# A minibinder against a fish RGS domain

A phenylalanine sits in a short loop between two helices of the target, with glutamates on either side of it. The target is an RGS domain-containing protein from a ray-finned fish (Actinopterygii), and the binder is a three-helix miniprotein of 72 residues. All the structures and binding effects described here are computed, and none is measured.

Target sequence: MESENSLEVPERSGRPTPHEAQEWGRSLEALLSHHNGIQAFRSFLRSEFSEENIEFWVACQDYRATKSAAKVVPKARKIYSEYISIQAPKEINLDSQTREAITHSLAHPTMCCFNAAQRRVYSLMEKDSYPRFLKSQMYQDLIGSGQR

Starting binder: MPRERARRRLFELFARVLDEAERGELGPLSDFQISRLRIFIRKLEEYAREEPNPDERVAIEALRRFLRRFPR

Predicted starting complex, target first:
Amino acid sequence: MESENSLEVPERSGRPTPHEAQEWGRSLEALLSHHNGIQAFRSFLRSEFSEENIEFWVACQDYRATKSAAKVVPKARKIYSEYISIQAPKEINLDSQTREAITHSLAHPTMCCFNAAQRRVYSLMEKDSYPRFLKSQMYQDLIGSGQR
Amino acid sequence: MPRERARRRLFELFARVLDEAERGELGPLSDFQISRLRIFIRKLEEYAREEPNPDERVAIEALRRFLRRFPR
């Protein structure tokens, strides 16, 4: 009857354990698999003025999980206006071909229309932001390096 | 409306950065952080050219002054 989440981990933790944080160091996938990991990485990206990348990635995850057909088009258009359109408030770095393909899909958006852009943003984070996160004072404090 | 939200977001971000700097709470900025802030001010300059606003012009000049303290 009770969910496994309520038995396994406190519903709200303000700070991850050093063991949890160490698991995030194994891969970006591990970091993004947990709410606490996403929150920590978002805080780091905010400090680097690049939080749009993780926010876009999370928005795409939510979009793909949309169960209501009536919500698909509004969500797709919101993601486009927030992250994709030229000079969007949180414009992500996309090539013109990827941006154009998404633009064309907005009339009848599919559940996969952001997948290429999401993969690009994931690759950028994995190759650039994620290594910096692992070297950051923020992450070192979380794993308990003890030097500061 | 996306452009208006973009302008507001960027000015709010810079307001926080300047406030932290004024309070002595802004730590050293990395080359990456500085490069991001320079991208953002170029976006604000473009918005101001498309839709001039005297208050924004004053604010943008203050931001240019702030960024000049960092090497290119």

That phenylalanine is target F49, and binder L13, V17, Q33, R36, L37 and F40 gather around it in the starting model. The binder's first two helices also reach a second target loop, I86 to E91. Each variant is compared with the parent, meaning the best design so far.

1. R5N, in helix 1, underperforms the parent in silico. Binder R5 forms a salt bridge with target E82 and rests against target P89, whereas asparagine makes no lasting contact. It lacks the charge and probably the reach.

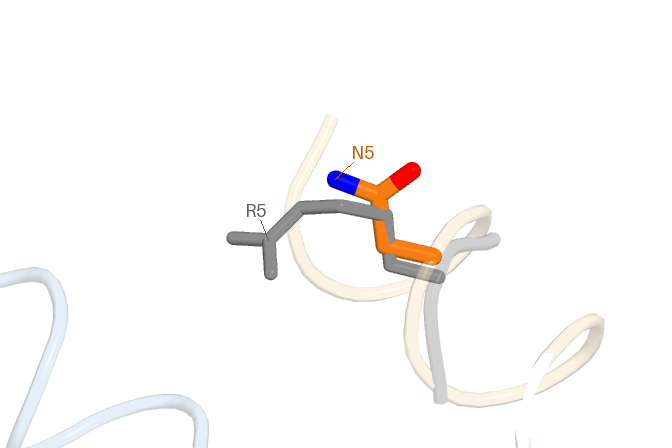
R5N with the old binder overlaid on the new pose, old side chain gray and new orange; target residues, blue in other close-ups, are too distant to draw. Dashes in these pictures mark polar contacts in a single prediction; some don't hold up in repeat predictions, and the text doesn't count them.

2. K43L, in helix 2, underperforms by a wide margin. The lysine pairs with target E91, and with leucine the binder has no reliable placement. Leucine offers a carboxylate nothing, which suggests that this salt bridge is an anchor.

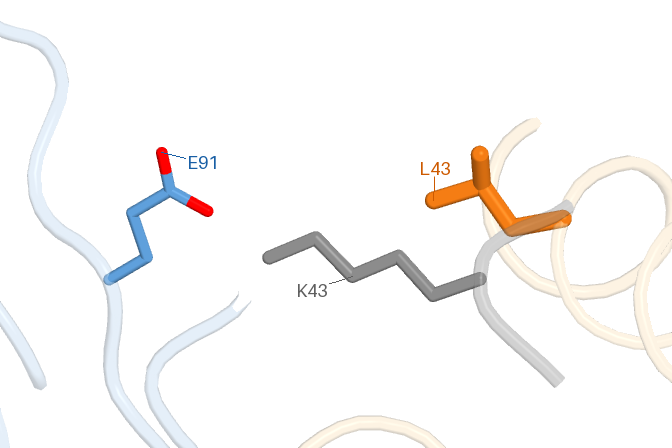
K43L with target E91.

3. Q33Y, L37R and Y47L, all in helix 2, together underperform. The binder docks differently, and the hydrogen bond from its residue 33 moves from the backbone of target S47 to that of E48. Binder residues 37 and 47 lose their hold on target F49 and Q87, respectively. The cost cannot be assigned to any one edit.

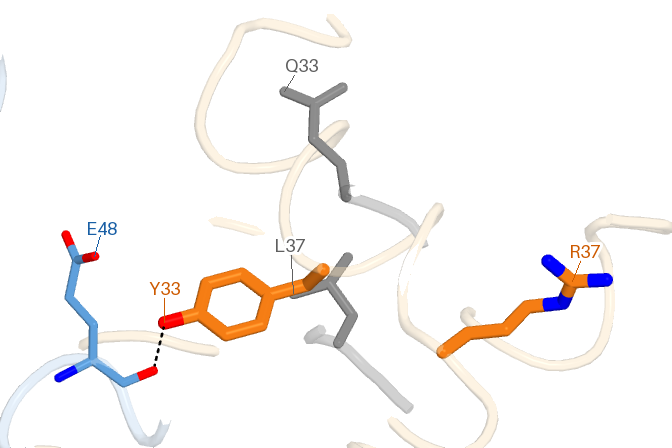
Q33Y and L37R with target E48, the old binder overlaid on the new pose.

4. With L37F alone, the variant underperforms heavily. Leucine lies against target F49, and the larger residue leaves no convincing docked arrangement. Two aromatic rings can pair well, but there may be no room for a second here.

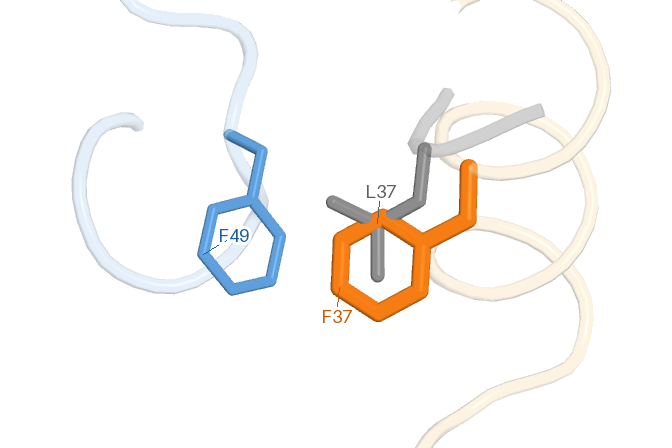
L37F with target F49.

5. R9P, in helix 1, underperforms in silico. The arginine forms a salt bridge with target E51, hydrogen-bonds to the backbone of target P89 and lies along P89 and K90. Proline only grazes P89. Having no amide hydrogen, it may also disturb the helix.

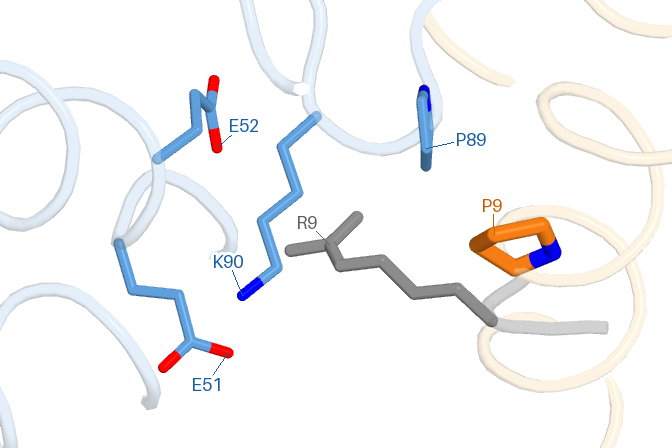
R9P with target E51, E52, P89 and K90.

6. The combination of F32L, L37M and F40K greatly underperforms. In the parent, binder F32 covers target E48, S50 and R132, while binder L37 and F40 meet target F49. The variant cannot be placed with confidence, plausibly because so much of helix 2's nonpolar face changes at once.

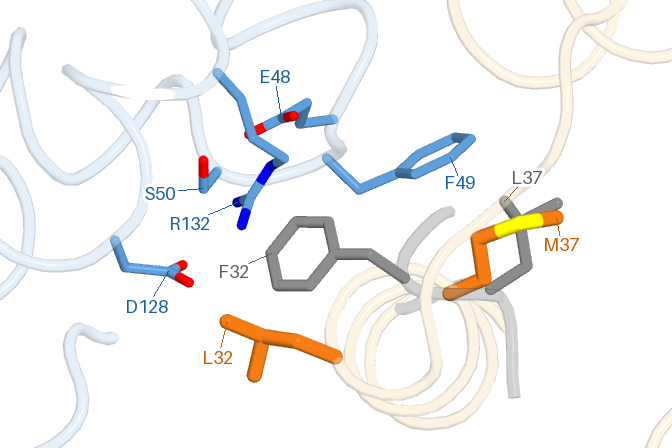
F32L and L37M with target E48, F49, S50, D128 and R132.

7. R3N, F32D and Q33N together underperform severely, leaving the pose uncertain. Binder R3 only brushes target Q87, but F32 and Q33 engage the target stretch from S47 to S50. Aspartate could be repelled by target E48, and asparagine may fall short of the target S47 backbone, though neither effect is isolated.

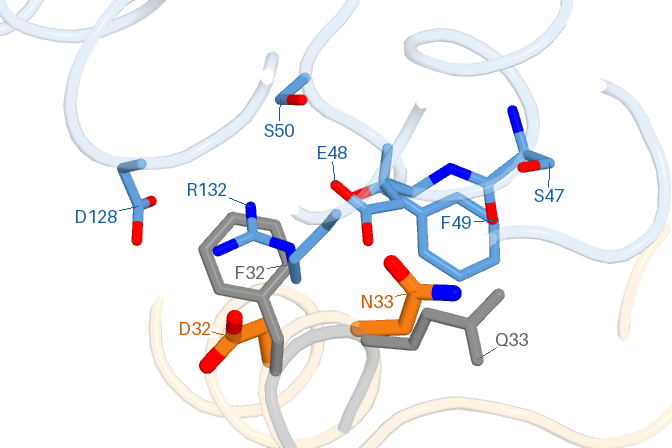
F32D and Q33N overlaid on the parent's pose, with target S47 to S50, D128 and R132.

8. A variant carrying R5Y, R16K and Y47R also underperforms by a long way. It gives up the arginine that pairs with target E82 and the ring that meets target Q87, while keeping a positive charge near target R46. No dependable pose emerges, so each edit's share is unclear.

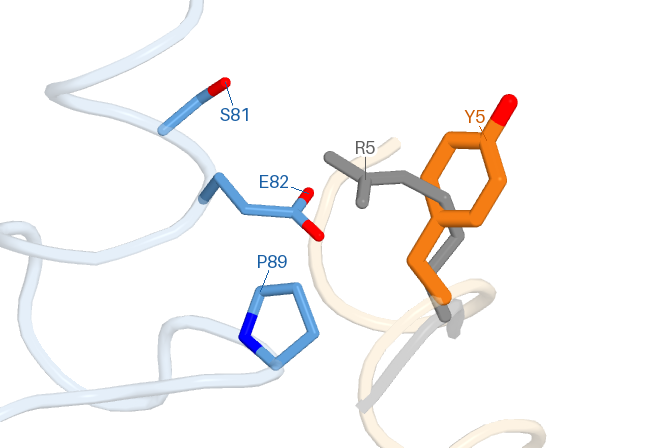
R5Y with target S81, E82 and P89.

9. F32T, Q33F and E50H jointly underperform by a large margin, again without a settled pose. Binder E50, in a loop, hardly reaches target Q87. The likelier causes are the loss of the ring against target E48, S50 and R132 and of the amide bonded to target S47.

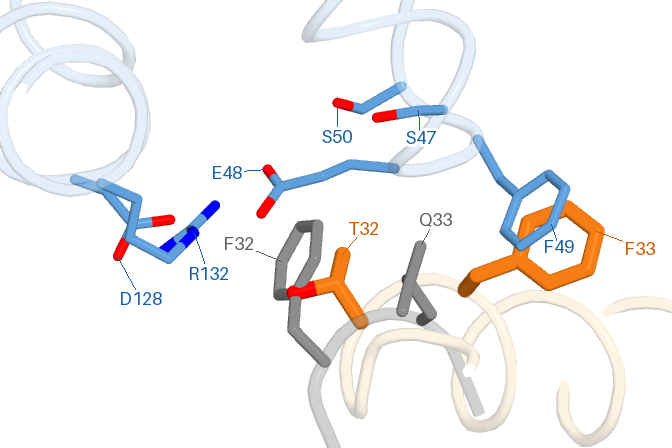
F32T and Q33F overlaid on the parent's pose, with target S47 to S50, D128 and R132.

10. R9H performs about level with the parent and is not kept. Histidine retains only a glancing contact with target E51, so arginine's salt bridge appears dispensable, perhaps because repulsion from target K90 offsets it. This also suggests that proline's cost involves more than lost contacts.

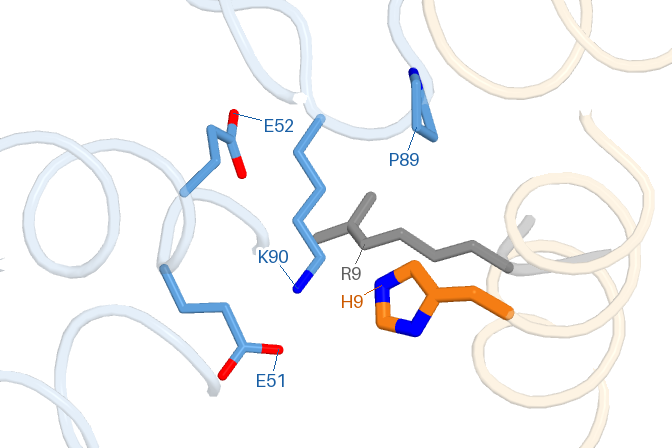
R9H with target E51, E52, P89 and K90.

11. R16L, in helix 1, underperforms. Binder R16 sits near target R46, so removing its charge might be expected to help, yet the docking becomes uncertain. The contacts do not explain this result.

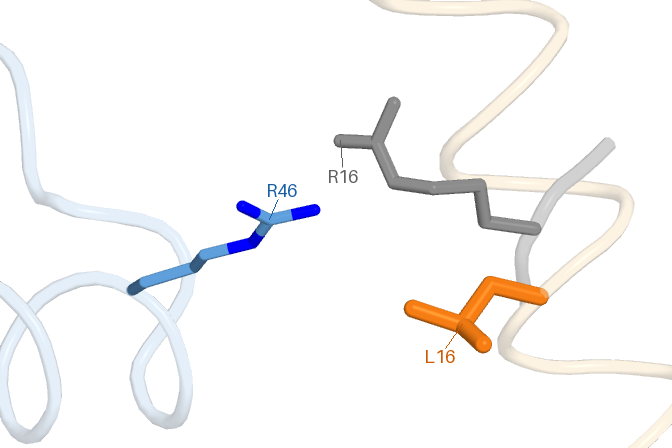
R16L with target R46.

12. R9Y, R64E and F70Y together outperform the starting design in silico, and this variant becomes the parent. Binder Y9 hydrogen-bonds to target E51 and lies against target K90 without bringing a like charge to it. Binder residues 64, in helix 3, and 70, in the tail, have no persistent target contact before or after. Y9 is the natural explanation, but the other edits could contribute through charge or folding.

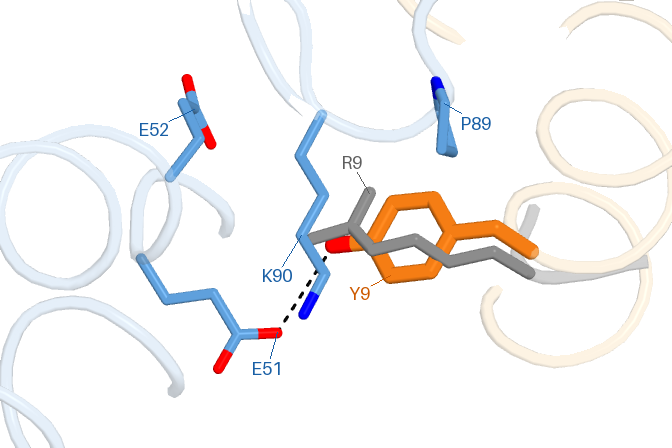
R9Y with target E51, E52, P89 and K90.

13. Q33K underperforms the new parent. Lysine still lies against target E48 and F49, but the hydrogen bond to the target S47 backbone is gone. Even beside a glutamate, a well-placed amide seems worth more than a positive charge.

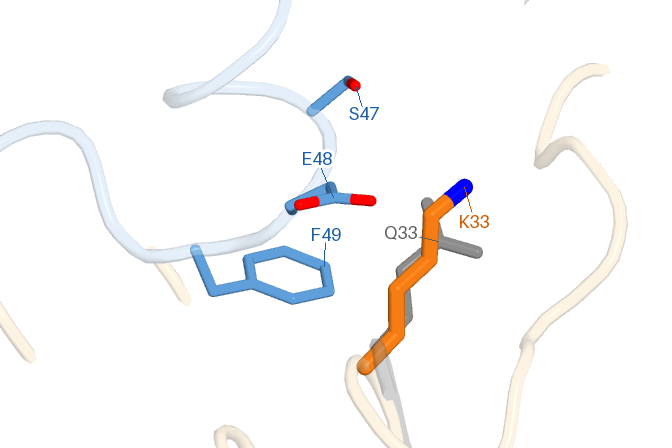
Q33K with target S47, E48 and F49.

14. E56R, in helix 3, underperforms sharply. Neither side chain makes a stable target contact, so the interface offers no explanation. Reversing a charge in an already arginine-rich binder might unsettle its fold, but that is conjecture.

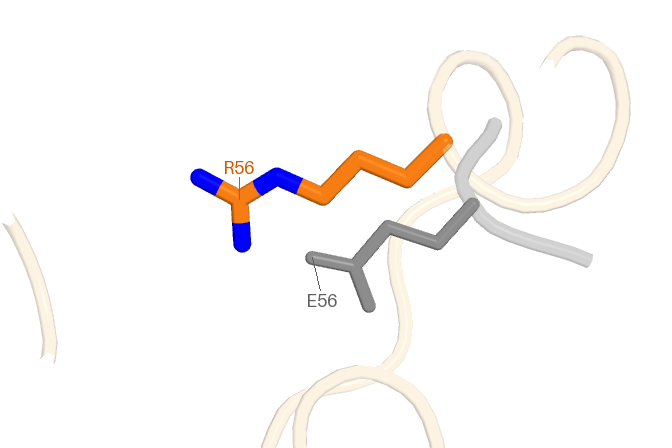
E56R, with no target residue near enough to draw.

15. Y47L on its own outperforms the parent and is carried forward. In this parent the tyrosine only skims target I86 and Q87, whereas leucine settles against Q87. One helical turn away, binder K43 gains a hydrogen bond to the backbone of target A88. The smaller residue probably lets helix 2 seat better on this loop, a benefit not seen in the different context of variant 3.

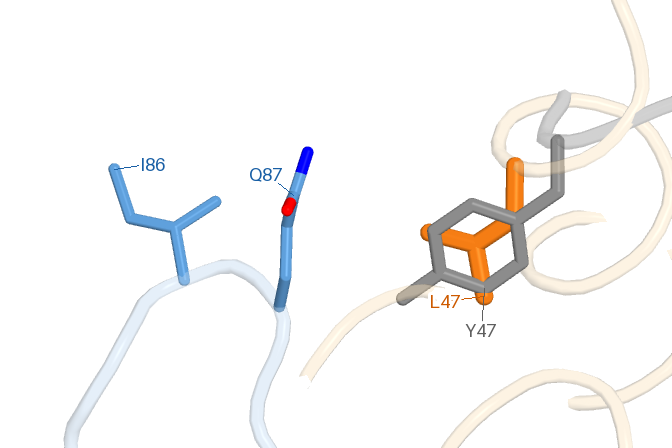
Y47L with target I86 and Q87.

16. With L13E, V17M and L37F, the variant underperforms badly. All three original residues touch target F49, L13 only lightly, and none of their replacements holds a target contact. The binder shifts, and its Y9 loses the hydrogen bond to target E51. Added charge and bulk probably spoil the pocket around F49, consistent with the result for L37F alone.

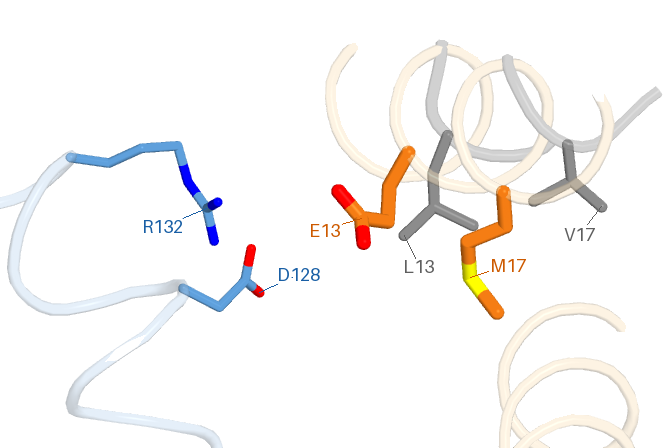
L13E and V17M with target D128 and R132, the old binder overlaid on the new pose.

17. R16E, F32E and F40M as a set greatly underperform, and no trustworthy pose remains. Binder E16 could in principle pair with target R46. Any such gain is presumably outweighed by putting an acid near target E48 and removing both aromatic rings, one of them from beside target F49.

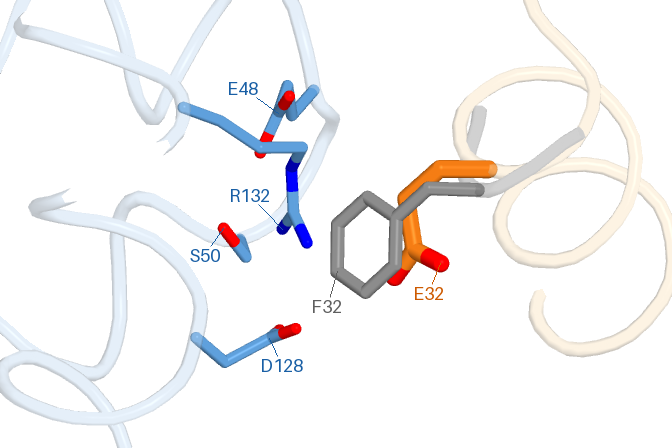
F32E with target E48, S50, D128 and R132.

18. E56R, now on the parent containing L47, again underperforms by a wide margin. The position still has no regular target contact, although binder F32 loses its contact with target S50. The repeated result points to an indirect effect whose mechanism remains unclear.

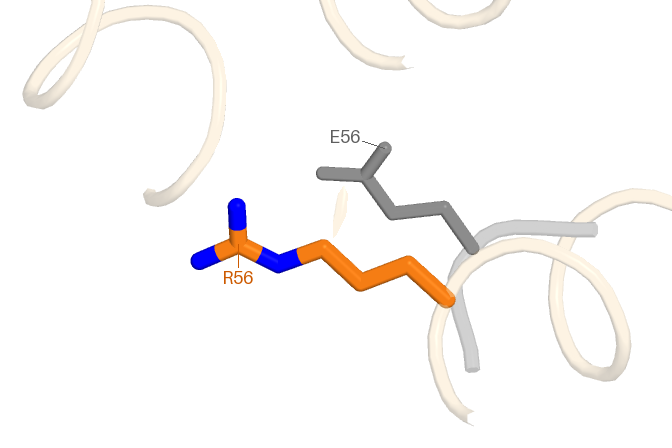
E56R on the L47 parent, with no target residue near enough to draw.

The best design is variant 15, which carries R9Y, Y47L, R64E and F70Y. It far outperforms the starting binder in silico, and its interface is predicted with confidence.

Final binder: MPRERARRYLFELFARVLDEAERGELGPLSDFQISRLRIFIRKLEELAREEPNPDERVAIEALERFLRRYPR

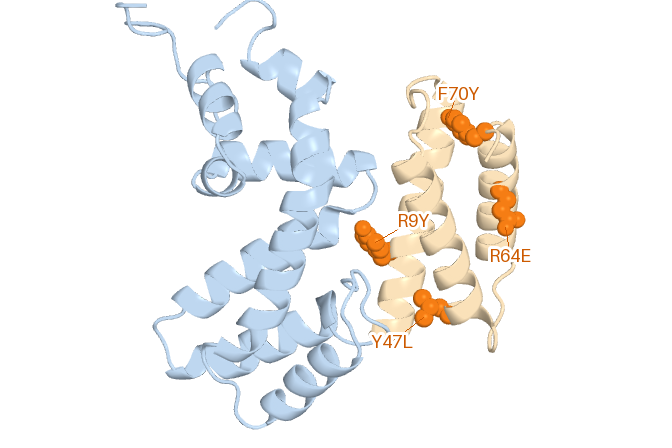
The whole final complex, with the target pale blue, the binder pale orange and the side chains that differ from the start as orange spheres.

The predictions favor a snug, largely nonpolar pocket for target F49, built from binder V17, L37 and F40 and rimmed by Q33 and R36. The rim also supplies polar contacts: Q33 bonds to the backbone of target S47, and R36, never edited, bonds to the backbone of target F49 and pairs with target E52. Next to the pocket, binder F32 lays its ring over target E48, S50 and R132. Every variant replacing F32 or F40 fares much worse, though each has other edits too.

Around the second loop, the models favor positive side chains at binder 5 and 43, facing target E82 and E91, and leucine over tyrosine at binder 47, against target Q87. At binder 9, a neutral hydrogen-bonding ring appears to suit the space between target E51 and K90, although it is only tested alongside E64 and Y70.

For predicted binding, the binder edits to avoid are phenylalanine at 37, proline at 9, lysine at 33, loss of the salt bridges at 5 and 43, and probably new charges in the pocket or at 32. Binder R16 and E56 are also best retained, even though their contacts give no reason why.